Minibinder variants against a Peptostreptococcus NUDIX hydrolase

The starting design was a 63-residue, three-helix minibinder that sat with its third helix against a NUDIX family hydrolase from Peptostreptococcus. All structures described here, and all gains, losses and neutral effects, were computational estimates rather than measurements.

Target sequence, possibly one domain of the protein: MKFTLCYLIRDGKYLMLHRTKKEVDVNKGKWIGVGGKLEEDETPAQGIVREIKEETGYDAHDCIFRGVVVFKYNNNPPEDMYLFTCQDFSGSQKICDEGDLAWVDIDKIEDLNIWDGDRIFHRLLREGKGLGEDKIYLTLDYKDDVLMSDKLEYRKDLI

Starting binder: NQAELLQRLEELAVEYIREHKITDDDEAAEVFVRFAKELGVKNYGIFFQFFMWRTKPLRRELR

Folding the sequences together gives this model.
């Protein structure tokens, strides 16, 4: 199944979503980017613009495709996540229904409560990987909550 | 096996969400956790994040 994820960038910060609902212990305290499931007739670029509007209220004008993260979880079919960053957006931020939106310094993202595999691609993004023609191709293999292995490649023509 | 249990967990949770017209994210999350306990699934980690993303279009449609 295909998903999208984007980090909006402004003033050296990413816009992050923090799950804060107290009655559900799953993903409690995790910080994630803006994203969701790609719909049947959408390109990844169309899907991420829609998700940004739905979750933040911003209109994204130019999302930069950085690569694909392939998630394997136990023996489930792999999940493909199209990874973007976006500096060119407009409008006013809304209250997000999924949790609290917060602007977090890019150099402090890896100190947040995030998935271990997410630390890997956050480091790659901070290093500028995927801005050129060679895109990130990262395979993450989880067993339950534990990242068992990661494989990094760089590919062209992923989109 | 674990993959089959997670698949059955999602199927049961989706059926319940649809039948009861659950649109709220926290309620959907509680449904998932309830079926996880019933099936004896203790570790669902990142699978839960993808479950919430996969079921969001359904919850939007039910509004």
């Amino acid at each position: 199944m295909k998903f999208t994820l984007c980090y909006l960038i402004r003033d050296g910060k990413y816009l992050m979503l923090h799950r804060t609902k107290k009655e559900v212990d799953v993903n409690k305290g995790k910080w994630i980017g803006v994203g969701g499931k790609l719909e049947e007739d959408e390109t990844p670029a169309q899907g991420i613009v829609r998700e940004i509007k739905e979750e933040t209220g911003y209109d994204a004008h130019d999302c930069i495709f950085r690569g694909v993260v392939v998630f394997k979880y136990n023996n489930n079919p792999p999940e493909d996540m199209y990874l973007f960053t976006c500096q060119d957006f407009s409008g006013s931020q809304k209250i997000c229904d999924e949790g609290d939106l917060a602007w977090v310094d890019i150099d402090k993202i890896e100190d947040l409560n995030i998935w271990d595999g997410d630390r890997i691609f956050h480091r790659l993004l901070r290093e500028g990987k995927g801005l050129g023609e060679d895109k990130i191709y990262l395979t993450l293999d989880y067993k339950d909550d534990v990242l068992m292995s990661d494989k990094l490649e760089y590919r062209k023509d992923l989109i | 096996n674990q993959a089959e249990l997670l698949q059955r967990l999602e199927e049961l949770a989706v059926e319940y969400i649809r039948e009861h017209k659950i649109t709220d994210d926290d309620e959907a999350a509680e449904v998932f956790v309830r079926f996880a306990k019933e099936l004896g699934v203790k570790n669902y980690g990142i699978f839960f994040q993808f479950f919430m993303w996969r079921t969001k279009p359904l919850r939007r449609e039910l509004r």

On binder helix 3, Ile46, Phe47, Phe50 and Trp53 lay against a largely aromatic target surface, while Arg54, Lys56 and Arg60 paired with target glutamates. Helix 1 met the target loop at Asn74 and Asn75, and helix 2 met target Lys21 and Val24. Each candidate was made by replacing binder residues in the current lead, the best design up to that point, and was compared with it.

1. N43G and R60K replaced a loop asparagine resting on target Asp144 and an arginine salt-bridged to target Glu39 and Glu54. For this variant, predicted affinity improved, and it became the current lead. Lys60 kept only the Glu54 bridge, while binder Tyr44 and Ile46 gained backbone hydrogen bonds to target Asp145. Glycine may have let the loop settle more closely, though neither replacement was tested alone.

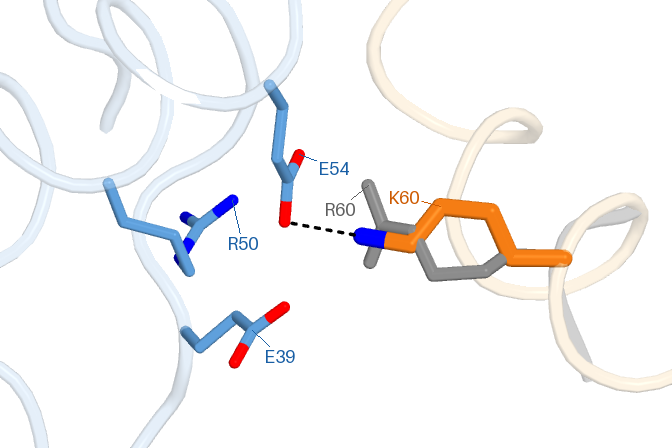
R60K beside target Glu39, Arg50 and Glu54, with the old side chain gray, the new one orange and target residues blue. The close-ups each come from a single predicted structure, whose polar contacts are dashed; only those that persist from model to model count as bonds in the text.

2. G43N restored the loop asparagine, and W53F replaced the tryptophan lying across target Phe3, Leu5, Gly35, Gly36 and Met81. Introducing the pair lowered predicted affinity sharply. Phe53 kept target Phe3 and Gly36 but otherwise met Arg19 and Ile32, and binder Tyr44 lost its bond to target Asp145. Either site could have contributed.

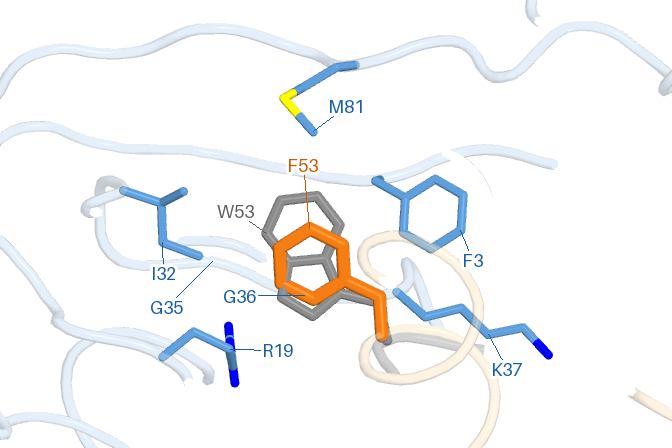
W53F with target Phe3, Arg19, Ile32, Gly36 and Met81.

3. I46L replaced the isoleucine nestled among target Tyr73, Trp115 and Tyr142, and R54M the arginine that touched target Met1 and Phe3 and bridged to Glu79. The result was much weaker predicted binding. The binder shifted, leaving Leu46 on target Phe71 and Met54 on target Met1, without the salt bridge or the backbone bonds to Asp145. Altered branching and lost charge may both have unseated the helix.

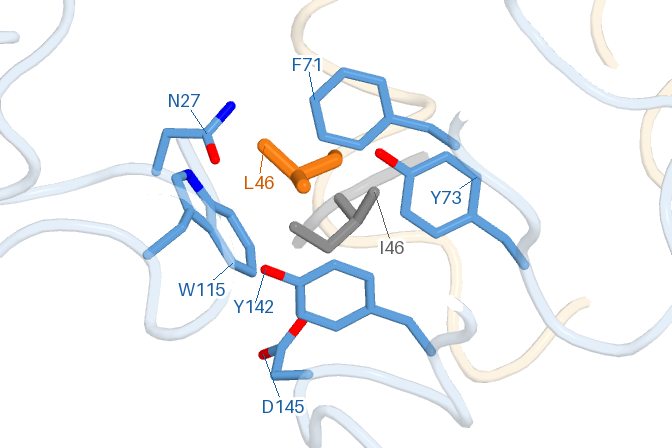
I46L among target Phe71, Tyr73, Trp115, Tyr142 and Asp145.

4. K42Q replaced a loop lysine that only grazed target Asp144. Modelled target engagement was comparable to that of the current lead, which was retained. Gln42 was equally peripheral, suggesting that the charge contributed little here.

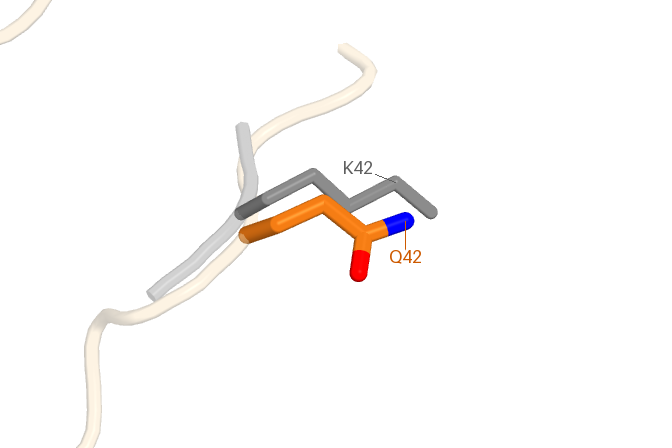
K42Q, with no target residue near enough to be drawn.

5. I46H changed only the isoleucine held by target Tyr73, Trp115 and Tyr142. For this variant, computed affinity declined. His46 exchanged target Tyr73 for Phe71 and lost the backbone bond to Asp145, and a new salt bridge from binder Asp25 to target Arg19 did not make up the difference. A flat, polar ring probably suited this aromatic cluster less well than a branched hydrocarbon.

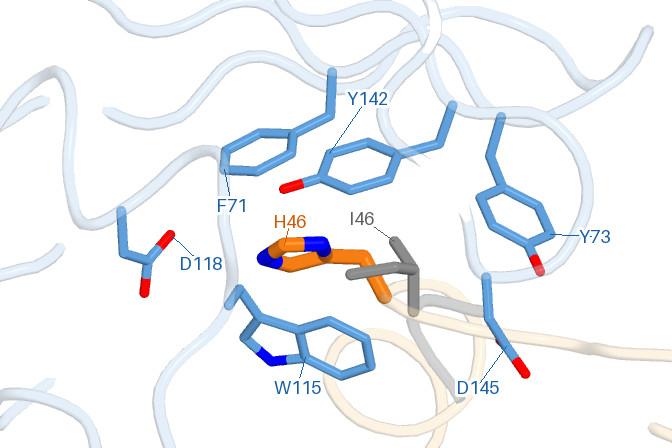
I46H with target Phe71, Tyr73, Trp115, Tyr142 and Asp145.

6. W53L shrank the helix 3 residue spanning target Phe3, Leu5, Gly35, Gly36 and Met81. Introducing it left predicted affinity about the same, and it was not carried forward. Leu53 touched only target Phe3, so the broad reach of tryptophan appeared dispensable. Smaller size at this position was therefore unlikely to explain candidate 2 by itself.

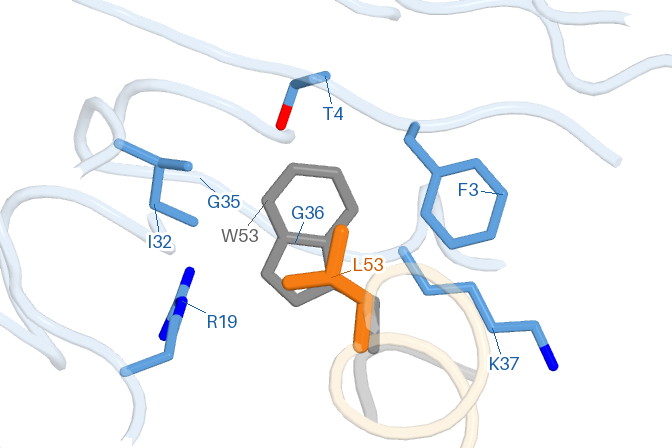
W53L near target Phe3, Gly35 and Gly36.

7. A29V enlarged a helix 2 alanine at the edge of target Val24, and K60Q neutralized the lysine paired with target Glu54. Together they produced weaker predicted binding. Val29 reached target Lys21, while Gln60 scarcely met target Glu54. The lost salt bridge was a plausible cause, although the valine's effect could not be separated from it.

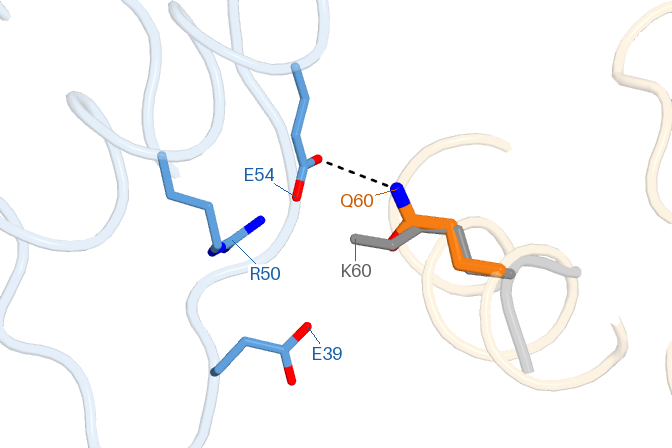
K60Q beside target Glu39, Arg50 and Glu54.

8. E30H replaced a glutamate brushing target Val24, and R54I the arginine contacting target Met1, Phe3 and Glu79. Modelled engagement fell far below that of the current lead. His30 rested on target Val24, Ile54 kept only target Phe3, and binder Tyr44 lost its backbone bond to target Asp145. As in candidate 3, a hydrophobic side chain may have been a poor substitute for the charge pair.

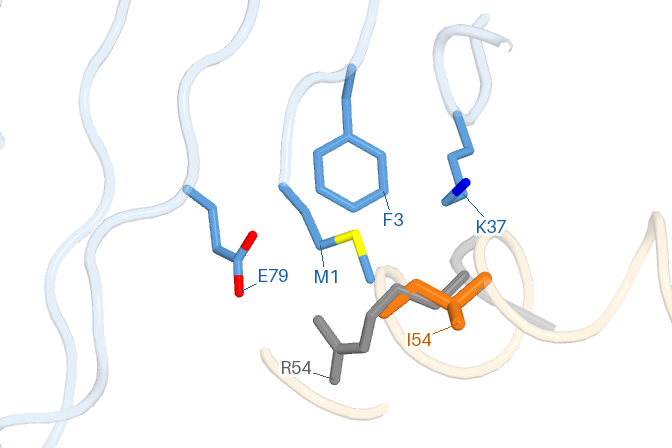
R54I with target Met1, Phe3, Lys37 and Glu79.

9. A3Q and A29Y enlarged two alanines, one against target Asn75 and one just within reach of target Val24. Predicted affinity held steady, and neither replacement was kept. Gln3 extended to target Asn76 and Tyr29 hydrogen-bonded to target Asp25, while binder Gly45 lost its bond to target Asn27. Polar contacts at the rim may have offered little advantage over contact with water.

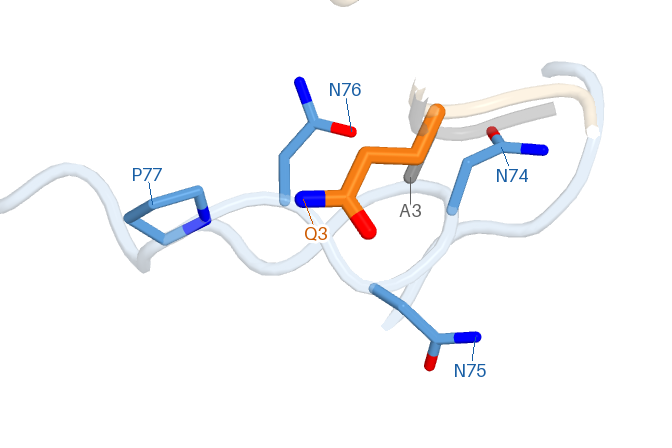
A3Q beside target Asn74, Asn75, Asn76 and Pro77.

10. F48L replaced the phenylalanine on target Asn27, and W53R put a charge where tryptophan covered the target patch around Phe3, Leu5 and Met81. Introducing both greatly lowered predicted affinity. The binder could not be placed reliably, so no new contacts could be assigned. Arginine on a nonpolar patch may have been costly, as may the loss of the ring at position 48.

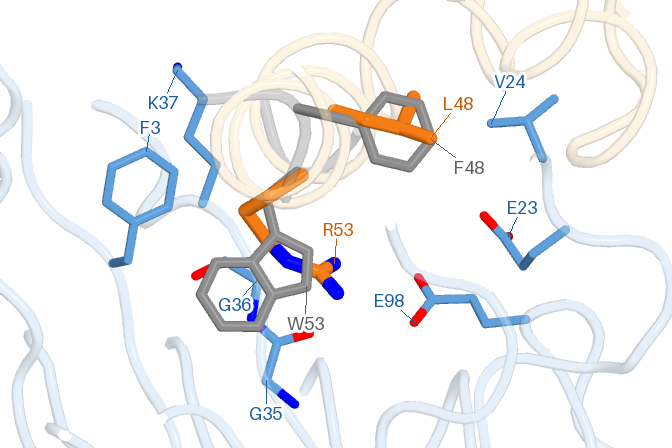
W53R and F48L laid onto the earlier design's pose, with target Phe3, Val24, Gly35 and Gly36.

11. L6T replaced a helix 1 leucine skimming target Asn74 and Asn76, and F47Y added a hydroxyl to the ring against target Tyr73 and Asn76. The pair produced tighter predicted binding and gave the new current lead. Thr6 settled against target Tyr73 and Asn76, while Tyr47 stayed on Tyr73. More polar side chains may have suited this asparagine-rich edge, but the gain could not be assigned to either one.

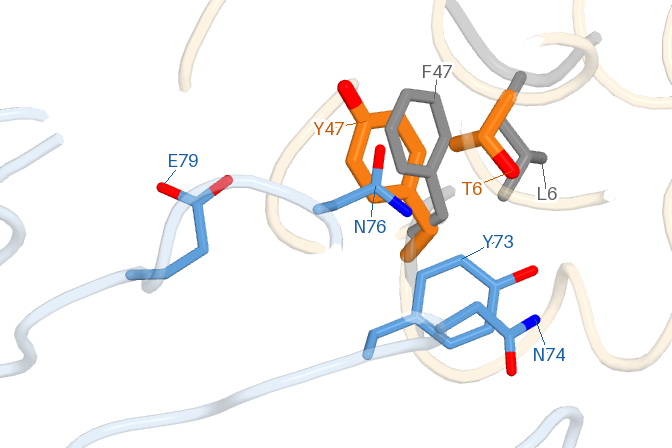
F47Y and L6T with target Tyr73, Asn74, Asn76 and Glu79.

12. I46E placed an acid among target Tyr73, Trp115 and Tyr142, and F48S removed the ring lying on target Val26 and Asn27. Computed engagement was greatly reduced. Glu46 hydrogen-bonded to target Tyr142 but sat near the like-charged Asp118, and Ser48 bonded to target Asn27. Charge burial, repulsion and lost nonpolar packing probably outweighed the new bonds.

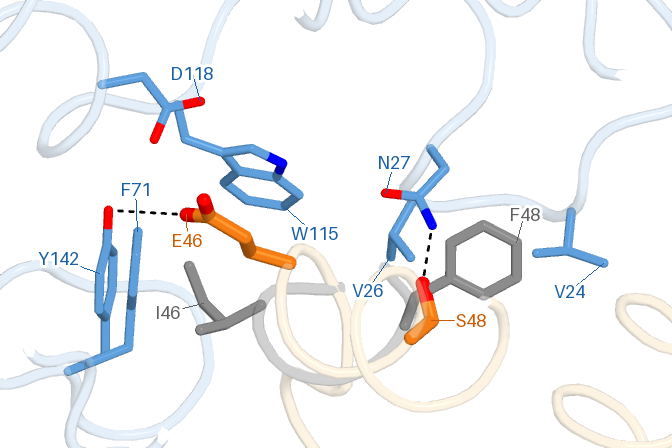
I46E and F48S with target Val26, Asn27, Trp115, Asp118 and Tyr142.

13. Q49D replaced a glutamine touching target Ile32, and F50V the phenylalanine seated against target Phe3, Phe71 and Glu79. For this variant, predicted affinity declined steeply. No dependable bound arrangement emerged, so contacts could not explain the result. A gap left by the smaller valine and an unfavorable new charge were both possible.

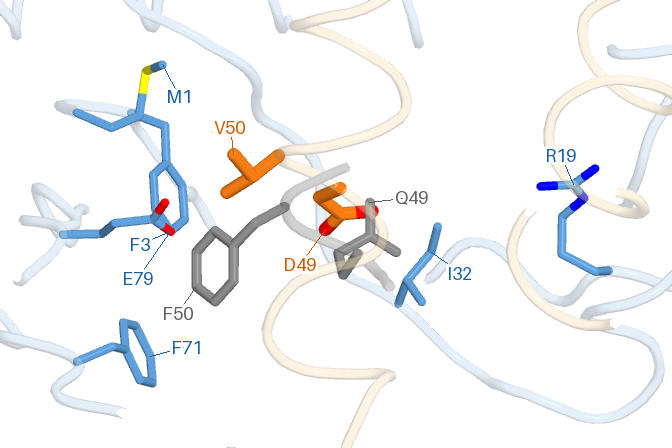
F50V and Q49D with target Phe3, Ile32, Phe71 and Glu79.

14. E30Q neutralized the glutamate bordering target Val24, and Q49M replaced the glutamine on target Ile32. Introducing them roughly preserved computed affinity, and the current lead stood. Both new side chains made only glancing contact, while binder Gln2 and Thr6 gained hydrogen bonds to target Asp144 and Asn76, respectively. Neither original side chain seemed essential, which pointed indirectly toward R54I in candidate 8.

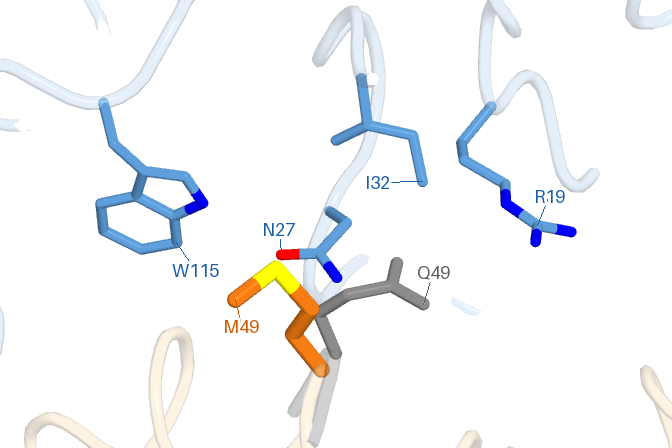
Q49M near target Arg19, Asn27, Ile32 and Trp115.

15. V33E replaced a valine in light contact with target Val24 and Val26, and K42E a lysine that now lay on target Asp144 with a backbone bond to Tyr73. Predicted binding was essentially unaltered, and the pair was dropped. Glu33 bonded to the backbone of target Asp25 and Val26 but approached the Asp25 charge, while Glu42 made little contact. These gains and costs may have cancelled.

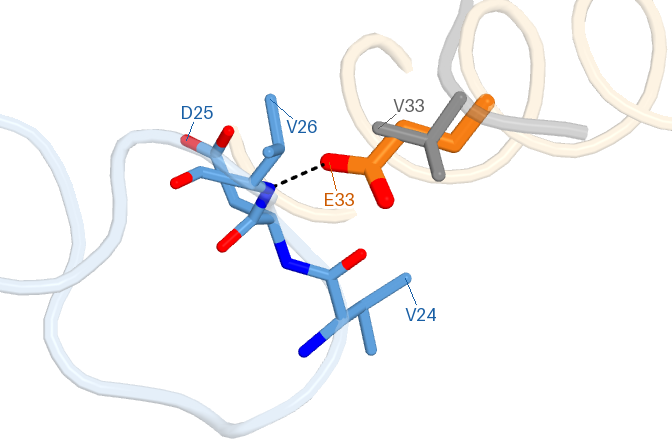
V33E beside target Val24, Asp25 and Val26.

16. G45S added a side chain where glycine lay loosely by target Val26, Asn27 and Trp115, and R54A truncated the arginine bridged to target Glu79. Modelled engagement was reduced relative to the current lead. Ser45 pressed against target Val26 and Trp115, and Ala54 still touched target Met1 and Phe3. The missing salt bridge matched candidates 3 and 8, though serine may have shared responsibility.

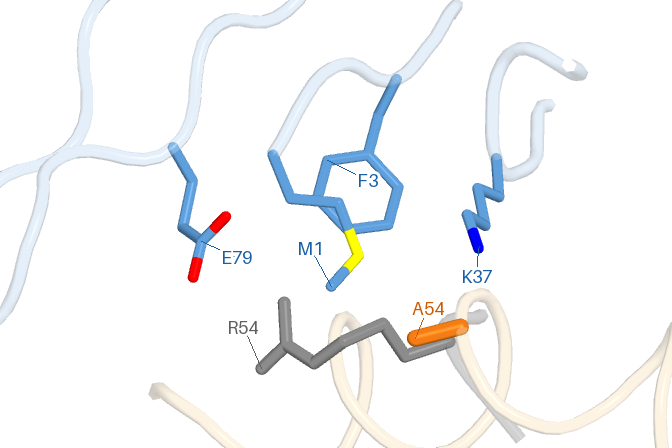
R54A with target Met1, Phe3, Lys37 and Glu79.

17. D25A replaced a helix 2 aspartate lying close to target Glu98. For this variant, predicted affinity improved, making it the current lead. Ala25 rested against Glu98, as did binder Lys56, which also gained a hydrogen bond to the backbone of target Gly35. Relief of the repulsion between two acids probably let this region seat better.

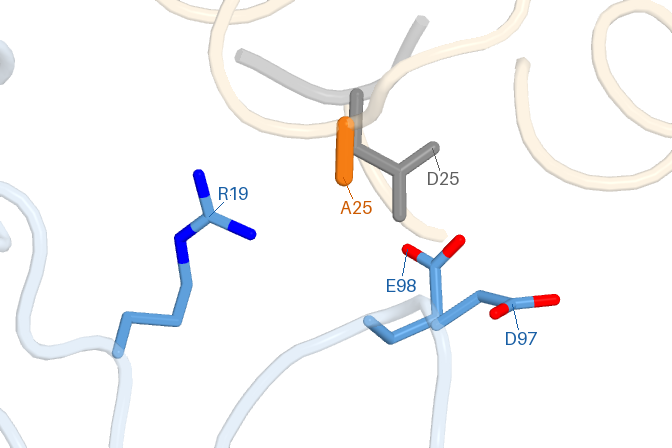
D25A near target Arg19, Asp97 and Glu98.

18. I46M replaced the isoleucine in the target's aromatic cluster, and R59H an arginine salt-bridged to target Glu98. Introducing them lowered computed affinity. Met46 kept the old contacts and added target Phe71, whereas His59 found no stable partner and binder Ala25 came away from Glu98. The lost charge pair was a likely contributor, although methionine's flexibility may also have carried a cost.

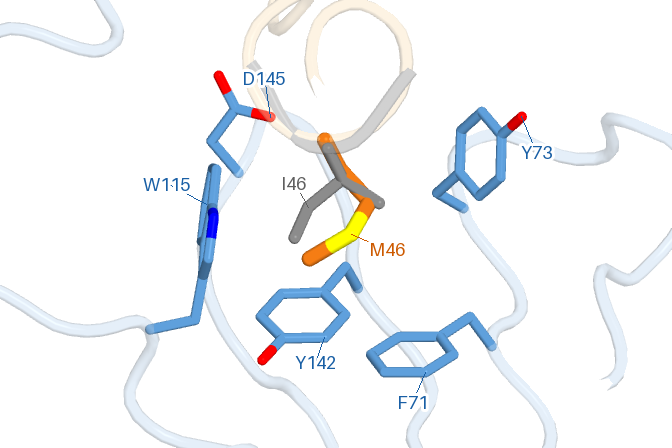
I46M among target Phe71, Tyr73, Trp115, Tyr142 and Asp145.

19. T6Q lengthened a threonine that now only brushed target Asn76, and G43K replaced the glycine skirting target Asn74, Asp144 and Asp145. Together they produced weaker predicted binding. Gln6 met target Tyr73 and bonded to Asn76, and Lys43 lay against both aspartates, but binder Ile46 lost its backbone bond to Asp145. This was consistent with a loop that preferred glycine, without isolating that effect.

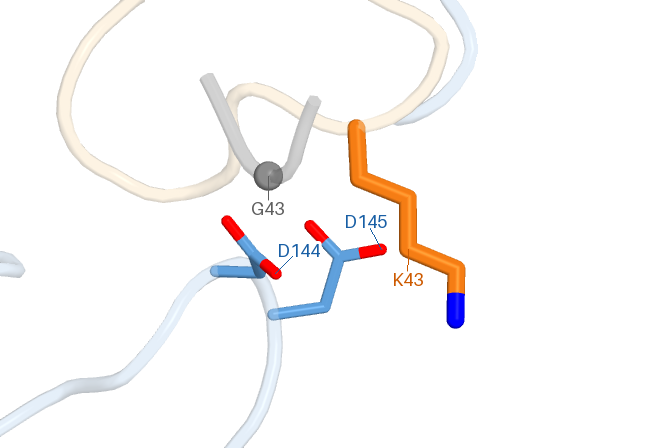
G43K beside target Asp144 and Asp145.

Candidate 17 was the best design overall, carrying L6T, D25A, N43G, F47Y and R60K. It was predicted to bind far better than the starting design, and its interface was modelled with confidence.

Final binder: NQAELTQRLEELAVEYIREHKITDADEAAEVFVRFAKELGVKGYGIYFQFFMWRTKPLRKELR

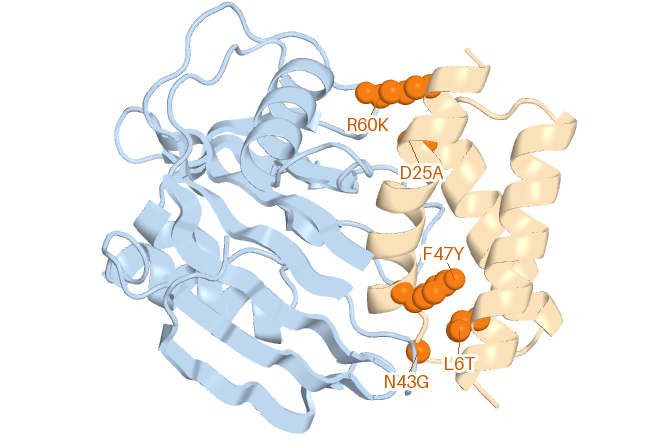
The whole final complex, with the target pale blue, the binder pale orange and side chains that differ from the start as orange spheres.

For this target, the predictions favored a hydrophobic face on binder helix 3, with Ile46 against target Tyr73, Trp115 and Tyr142. Histidine there fared worse on its own, and leucine, glutamate and methionine did so in paired changes. Aromatic residues at binder positions 47, 48 and 50 were also favored, on evidence from paired replacements only. Position 53 accepted tryptophan or leucine over target Phe3, while glycine at 43 accompanied the better designs, possibly by helping the neighboring backbone bond to target Asp145.

Around that face, the predictions favored positive charges at binder positions 54, 59 and 60, opposite target Glu79, Glu98 and Glu54, again judging from paired changes. A small neutral residue at 25 was the one gain shown by a lone replacement. Positions 30 and 42 appeared tolerant, and extra polar contacts at the rim brought little. The computed results argued against placing acids beside target acids, putting charges on the hydrophobic face, or giving up the salt bridges along helix 3.